# Reshaping a minibinder against a TIM barrel protein

A tyrosine on one of the target's helices, with a valine, leucines and an isoleucine nearby, marks the site studied here. The target is a xylose isomerase-like TIM barrel domain-containing protein from Enterobacteriaceae, and the binder is a 64-residue minibinder. All structures and effects described here were computed, not measured.

Target sequence: MRLYDDRYRAGRRRDGLSLLSGDNAVVARTRARLAEHIEVAALLGSHVTIGSLRAPDREMSKTAYMHELAEAMRPCVELAQRCGVTLVLEALNRYEISHLHSAADMLEFLTLSDAPDNVGVLWDIFHANIEDRDFSAAIALLGHRLKHVHFADSNRAFPGYGHLPIDDIYRALKQAGYHHAVSLECLCAPSVETLLEEAGPLIARLRRL

Starting binder: MRREEFRVGGYRIVVEIDDDDIDVNIYPPGDDDRPVYSSRFLRTPDSDYPVAQSPDHITFVFDV

Structure prediction before any mutation:
């Protein structure tokens, strides 16, 4: 039985960690923590998500941001390759992070950094609703770099309790040949009980599409 | 309750499984008291993977 735990996607910003701190000691601690998570992920057979850990603690130009992120990630990318672990960078909306929001932004970074094949994108449709002009076009653009998907509705509630075209997005994933996992990763809204009762029927419905 | 313990690369992995839950704790080399990873998963037939649970999240995962 494989376990998937994407809690590393949010990073550990509460611990004062950032790959893009002006304090080299913070960068070193962040790299060490990320390396530890990569080794754990190898044991679990799961991905490692880089989300809030890529948030800088200072203002940066886009060019400086991308260059410094690539350099900060390099040791962890190399370790992940040796461990057979996929790293996924989460595209995050402009209200939550200062840089790299859209599918196109993520590809620009992966191209500029000459990212190896074990580095990909986590595409979350809540964030994509803010940042991408078209869901199907974003899926197609990401192509083989799309390694994981999060589903939440427009209000971050359980799918069906907002206005996103959930079924159309899922069909677009299938039509693009996406063969990885989807996480229902949302707020416990309307309630925990609703999520526990409705997840099975939702997954079953999506599979019939 | 079933308890499994493994050592891999100096890490100690403790998995505790009961009817409804899977608890996973992973301890780094030289520290048997403070895990570097701790998570609870719910056992459910409704997803392809055990459901990750935290105080403010429940995450269902399935293959496309």
């Amino acid at each position: 039985m494989r376990l998937y735990d994407d809690r590393y996607r949010a990073g550990r910003r509460r611990d004062g960690l950032s790959l893009l701190s002006g304090d080299n000691a913070v960068v070193a601690r962040t790299r060490a923590r990320l390396a530890e998570h990569i080794e754990v992920a190898a044991l679990l057979g799961s991905h490692v998500t880089i989300g809030s850990l890529r948030a800088p603690d200072r203002e940066m130009s886009k060019t400086a941001y991308m260059h410094e992120l690539a350099e900060a990630m390099r040791p962890c990318v190399e370790l992940a390759q040796r461990c057979g672990v996929t790293l996924v960078l989460e595209a995050l909306n402009r209200y939550e992070i200062s840089h790299l929001h859209s599918a196109a932004d993520m590809l620009e970074f992966l191209t500029l950094s000459d990212a190896p094949d074990n580095v990909g994108v986590l595409w979350d449709i809540f964030h994509a609703n803010i940042e991408d002009r078209d869901f199907s076009a974003a899926i197609a653009l990401l192509g083989h770099r799309l390694k994981h998907v999060h589903f939440a509705d427009s209000n971050r509630a359980f799918p069906g309790y907002g206005h996103l075209p959930i079924d159309d997005i899922y069909r677009a994933l299938k039509q693009a040949g996406y063969h990885h996992a989807v996480s229902l990763e949302c707020l416990c809204a309307p309630s925990v009980e609703t999520l526990l009762e409705e997840a099975g029927p939702l997954i079953a419905r999506l599979r019939r599409l | 309750m079933r308890r499994e313990e493994f050592r891999v690369g100096g890490y100690r992995i403790v998995v505790e499984i009961d009817d409804d839950d899977i608890d996973v704790n992973i301890y780094p080399p030289g520290d048997d008291d403070r895990p570097v990873y701790s998570s609870r998963f719910l056992r459910t037939p409704d997803s392809d993977y055990p459901v990750a649970q935290s105080p403010d999240h429940i995450t269902f995962v399935f293959d496309v």

The binder's last strand lay along a target strand, with binder F60, F62 and V64 making backbone hydrogen bonds to target L184, V182 and H180. Its other strands reached the target's N-terminal segment and the helix bearing L43. Every change below was made in the binder and compared with the template, the best design up to that point.

## F41Y and H57R

When F41Y and H57R were modeled, the complex was destabilized, and neither new side chain could be placed reliably. F41 had rested against target L3 and D5, while H57 had grazed target E185 and C188. An added hydroxyl or a longer, charged side chain may have fitted poorly, but the contacts did not say which.

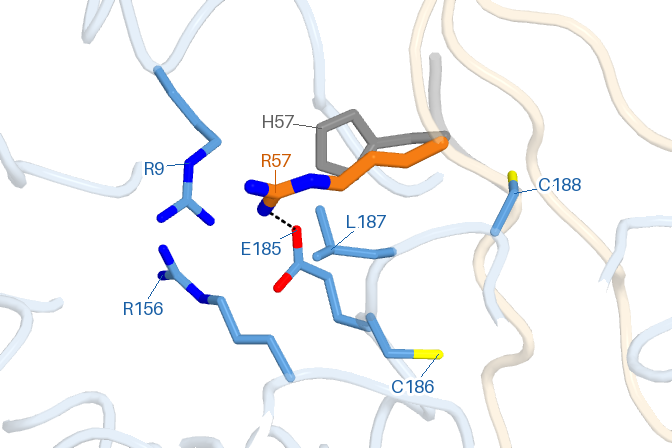
H57R near target E185 and C188, with the old side chain gray, the new one orange and target residues blue. In every panel, a dashed line is a polar contact in that particular model; some don't hold up in repeat predictions, and the text doesn't count them.

## Y11F and S54R

Per the model, Y11F with S54R probably impaired recognition severely, and the pose became uncertain. Y11 had lain against target L43 and E39 and hydrogen-bonded to the latter, which a phenylalanine side chain cannot do. S54 had no steady contact, so any cost of arginine there was unexplained.

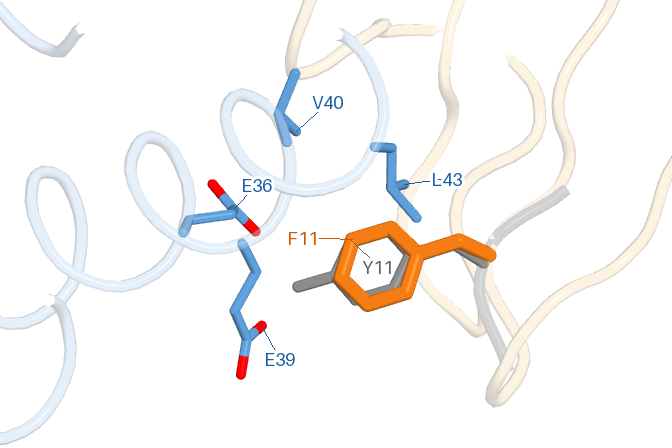
Y11F beside target E39 and L43, with the variant laid onto the earlier pose.

## I26K and F62E

The predicted effect of I26K and F62E was strongly unfavorable, with no dependable pose. I26 had touched target L43, and F62 had nestled among target Y170, V182, L184, I203 and L206. Burying a carboxylate in such an oily pocket is costly, which made glutamate the likelier culprit.

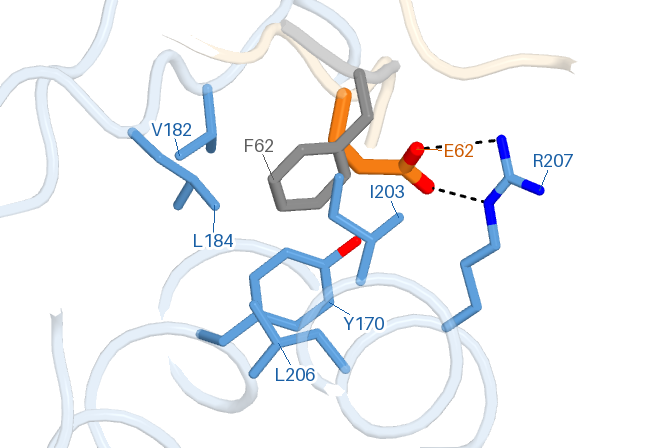
F62E among target Y170, V182, L184, I203 and L206.

## T59I and F62G

The computed effect of T59I and F62G on binding was sharply negative, and the binder found no convincing position. T59 had leaned on target S183 and E185, polar company for an isoleucine. Glycine at 62 would empty the pocket and loosen the strand, a plausible cause of the loss.

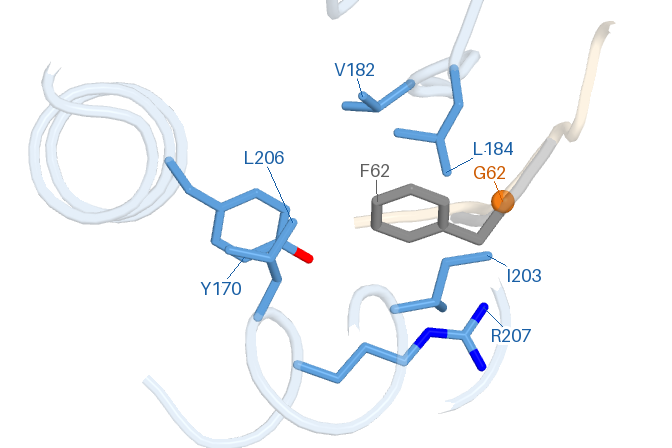
F62G at the pocket of target Y170, V182, L184 and I203.

## S38D and D46S

Against the template, S38D with D46S was roughly a tie in predicted binding. S38 had made no lasting contact, whereas D38 formed a salt bridge and a backbone hydrogen bond with target R7. D46 had rested on target G200, and serine only brushed that helix. The new ion pair brought no net gain, and the template stayed.

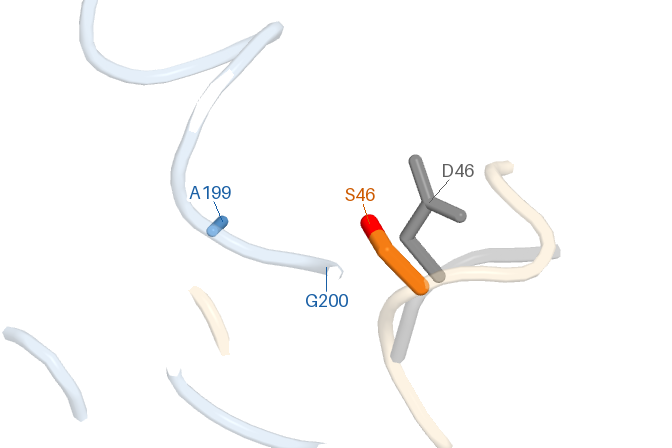
D46S beside target A199 and G200.

## S39H and D46T

What S39H and D46T did, basically, was leave predicted binding as it was. Histidine traded the serine's hydrogen bond to target D5 for one to target R7, against which it also lay. Threonine kept the contact with target G200. This looked like an even exchange, and it was not carried forward.

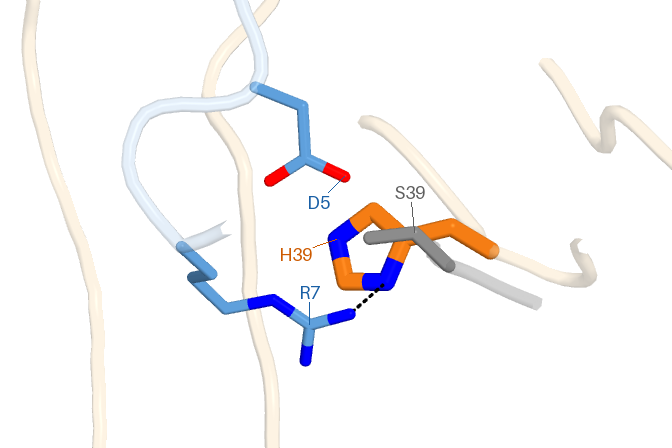
S39H near target D5 and R7.

## V61T and V64P

When V61T and V64P were modeled, the complex was essentially unaffected. T61 replaced valine's packing on target Y4 and S183 with a hydrogen bond to S183. Proline, which has no amide hydrogen, lost the backbone bond to target H180 and the contacts with Y170, Y178 and V182. Gains elsewhere may have compensated, and the template was retained.

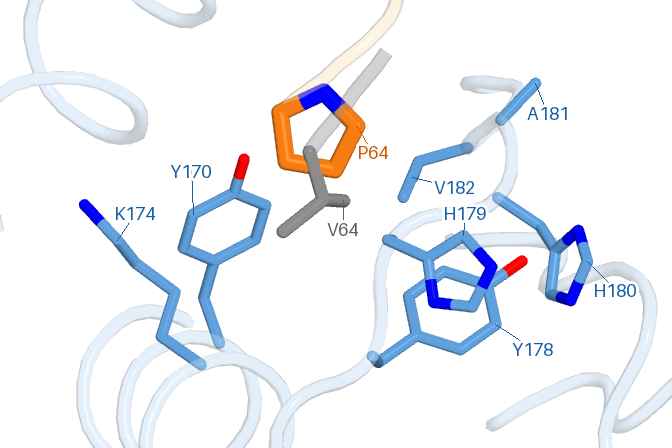
V64P near target Y170, Y178, H180 and V182.

## S39R and P50I

Per the model, S39R with P50I probably enhanced recognition, and this variant became the template. Arginine turned the hydrogen bond to target D5 into a salt bridge, despite the like charge of target R7 nearby. P50 had rested on target L3, while I50 merely grazed target R2. Binder D48 also gained a backbone hydrogen bond to target R207. Charge pairing or a more regular strand without proline could have helped.

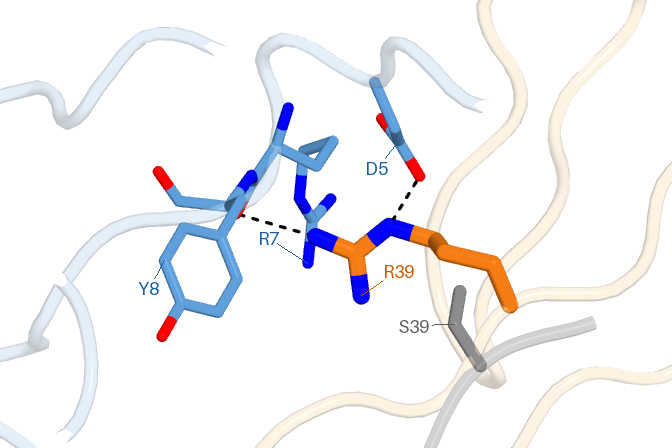
S39R near target D5, R7 and Y8.

## D48T and A52G

D48T with A52G was predicted to be highly unfavorable. Threonine lost both the salt bridge and the backbone hydrogen bond to target R207, and binder Y49 came away from target G200 and I203. The aspartate had probably anchored this loop. Position 52 had no steady contact either way, though glycine may have weakened its strand.

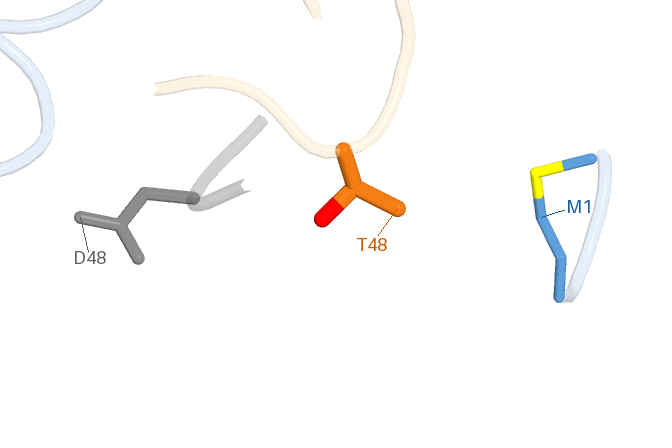
D48T with target M1 drawn, the old binder laid onto the new pose.

## I22M and F60Y

The modeled effect of I22M and F60Y on binding was negative. Methionine gave up isoleucine's contact with target M1. F60 had sat among target F158, L184, L195, L196 and A199; tyrosine hydrogen-bonded to the L195 backbone but lost F158 and L196. The hydroxyl may have cost more in packing than it returned.

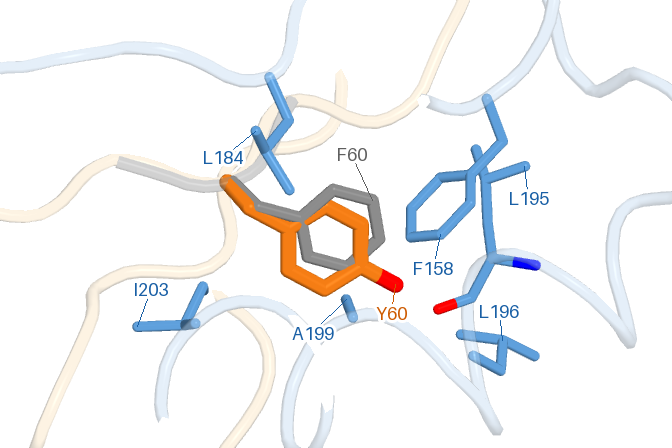
F60Y among target F158, L184, L195, L196 and A199.

## A52R and F60Y

Between A52R with F60Y and the template, the predicted advantage went heavily to the template. Unlike alanine, R52 reached the target, forming a salt bridge with D6 and a hydrogen bond to the Y4 backbone. Y60 again lost target F158 and L196, and binder I58 also left L196. New polar contacts apparently could not offset poorer hydrophobic packing.

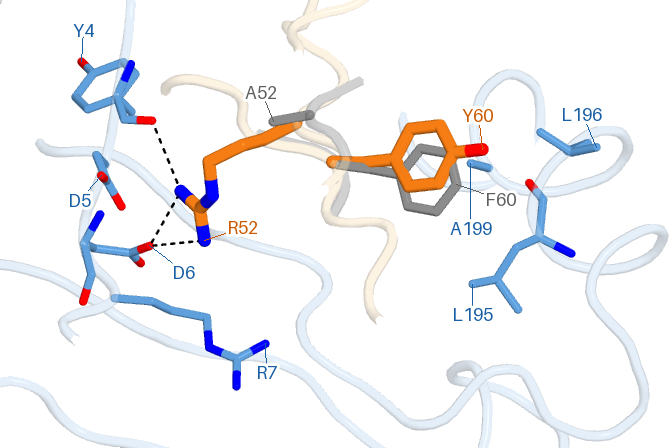
F60Y and A52R, with target L195, L196, A199, Y4 and D6.

## I26D and F62M

In the prediction, I26D and F62M boosted binding, giving a new template. Methionine, flexible and nonpolar, kept most pocket contacts, exchanging target L184 for L206. I26 had touched target V40 and L44, but aspartate made no steady contact, and the pose shifted. Binder Y11 left target E39, while binder F6 settled on E39 and V40 and binder E4 on L43. The gain may have come from this repositioning.

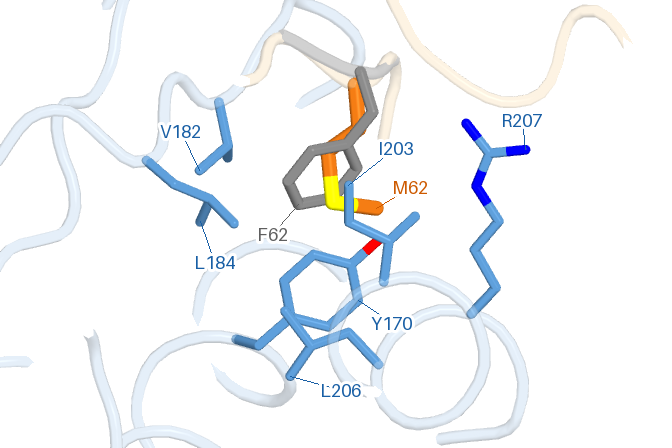
F62M among target Y170, V182, L184, I203 and L206.

## Y11F and M62F

When Y11F and M62F were modeled, the complex was stabilized, and both changes were carried forward. Position 11 now had no steady target contact, so its hydroxyl had no bond to E39 to lose. The restored F62 regained target L184 in place of L206. The ring probably filled the pocket better, although its contribution was not isolated.

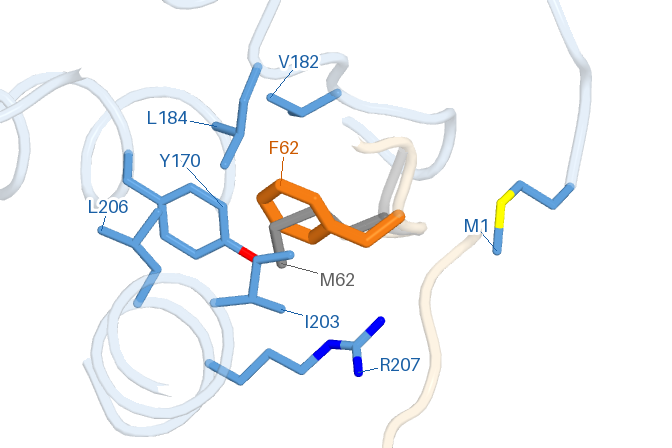
M62F among target Y170, V182, L184, I203 and L206.

## Y37W and F62W

Per the model, Y37W with F62W probably impaired recognition. Position 37 moved from target A10 to R7. W62 kept the pocket contacts, added target L206 and hydrogen-bonded to target Y170. Along the same strand, however, binder H57, T59 and F60 lost target R7, E185 and F158, respectively. Either bulky indole may have nudged the strand aside.

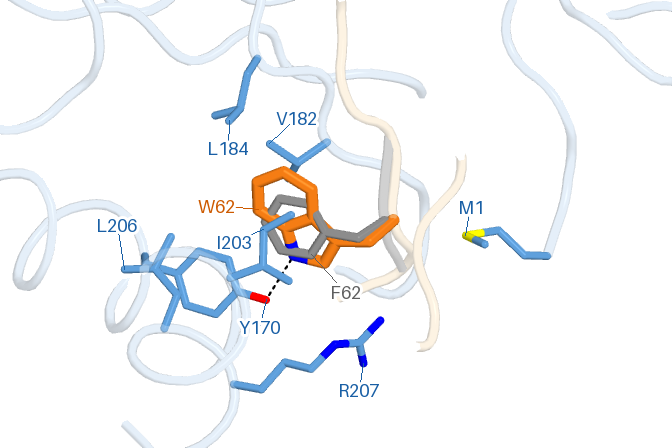
F62W among target Y170, V182, L184, I203 and L206.

## S54R and V61T

S54R with V61T came out as strongly unfavorable for predicted binding. T61 swapped contact with target M1 for a hydrogen bond to target S183, binder H57 lost target R7, and R54 found no steady partner. These small differences did not explain the drop. V61T had been tolerated in an earlier pairing, whereas both variants with S54R fared very badly, so suspicion fell on the arginine.

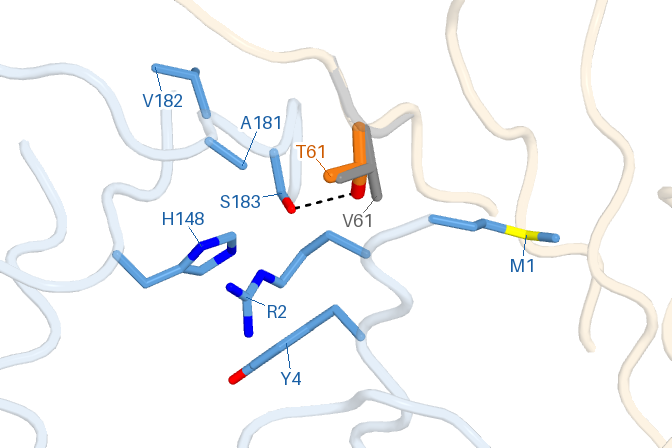
V61T near target M1 and S183.

## The final design

The best design was the variant made by Y11F and M62F, which differed from the start by Y11F, I26D, S39R and P50I. Its predicted binding was far better than the start's, and its interface was modeled with confidence. R39 now lay against target Y8 without its earlier salt bridge, and I50 rested on target M1 and L3.

Final binder: MRREEFRVGGFRIVVEIDDDDIDVNDYPPGDDDRPVYSRRFLRTPDSDYIVAQSPDHITFVFDV

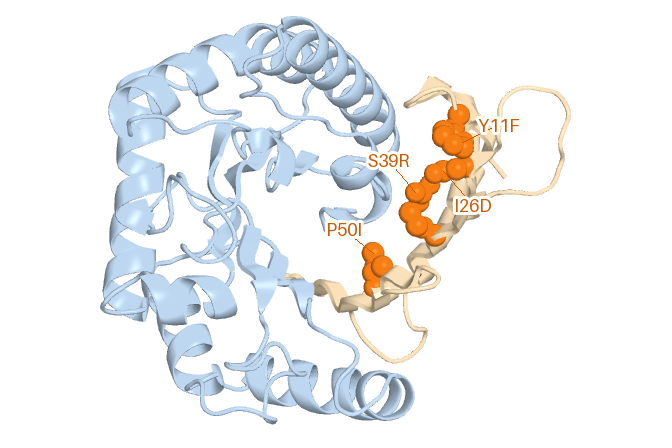
The final complex, with the target pale blue, the binder pale orange and side chains that differ from the start as orange spheres.

## What this target wants

The predictions favored a binder strand paired with the backbone of target H180, V182 and L184, carrying phenylalanines at 60 and 62. F60 covered target F158, L195, L196 and A199, while F62 filled the pocket by target Y170 and I203, where methionine was also tolerated. They also favored aspartate at binder 48 opposite target R207, and nonpolar side chains at binder 6, 15, 17 and 22 against target V40, L43 and L44. Arginine at 39 and isoleucine at 50 helped as a pair, and the best pose had aspartate at 26.

Because changes came in pairs, the warnings are inferences. The predictions argued against charge, glycine or perhaps tryptophan at binder 62, tyrosine at 60, loss of the acid at 48, and arginine at 54. An extra hydrogen bond or salt bridge seldom paid off when packing was lost elsewhere.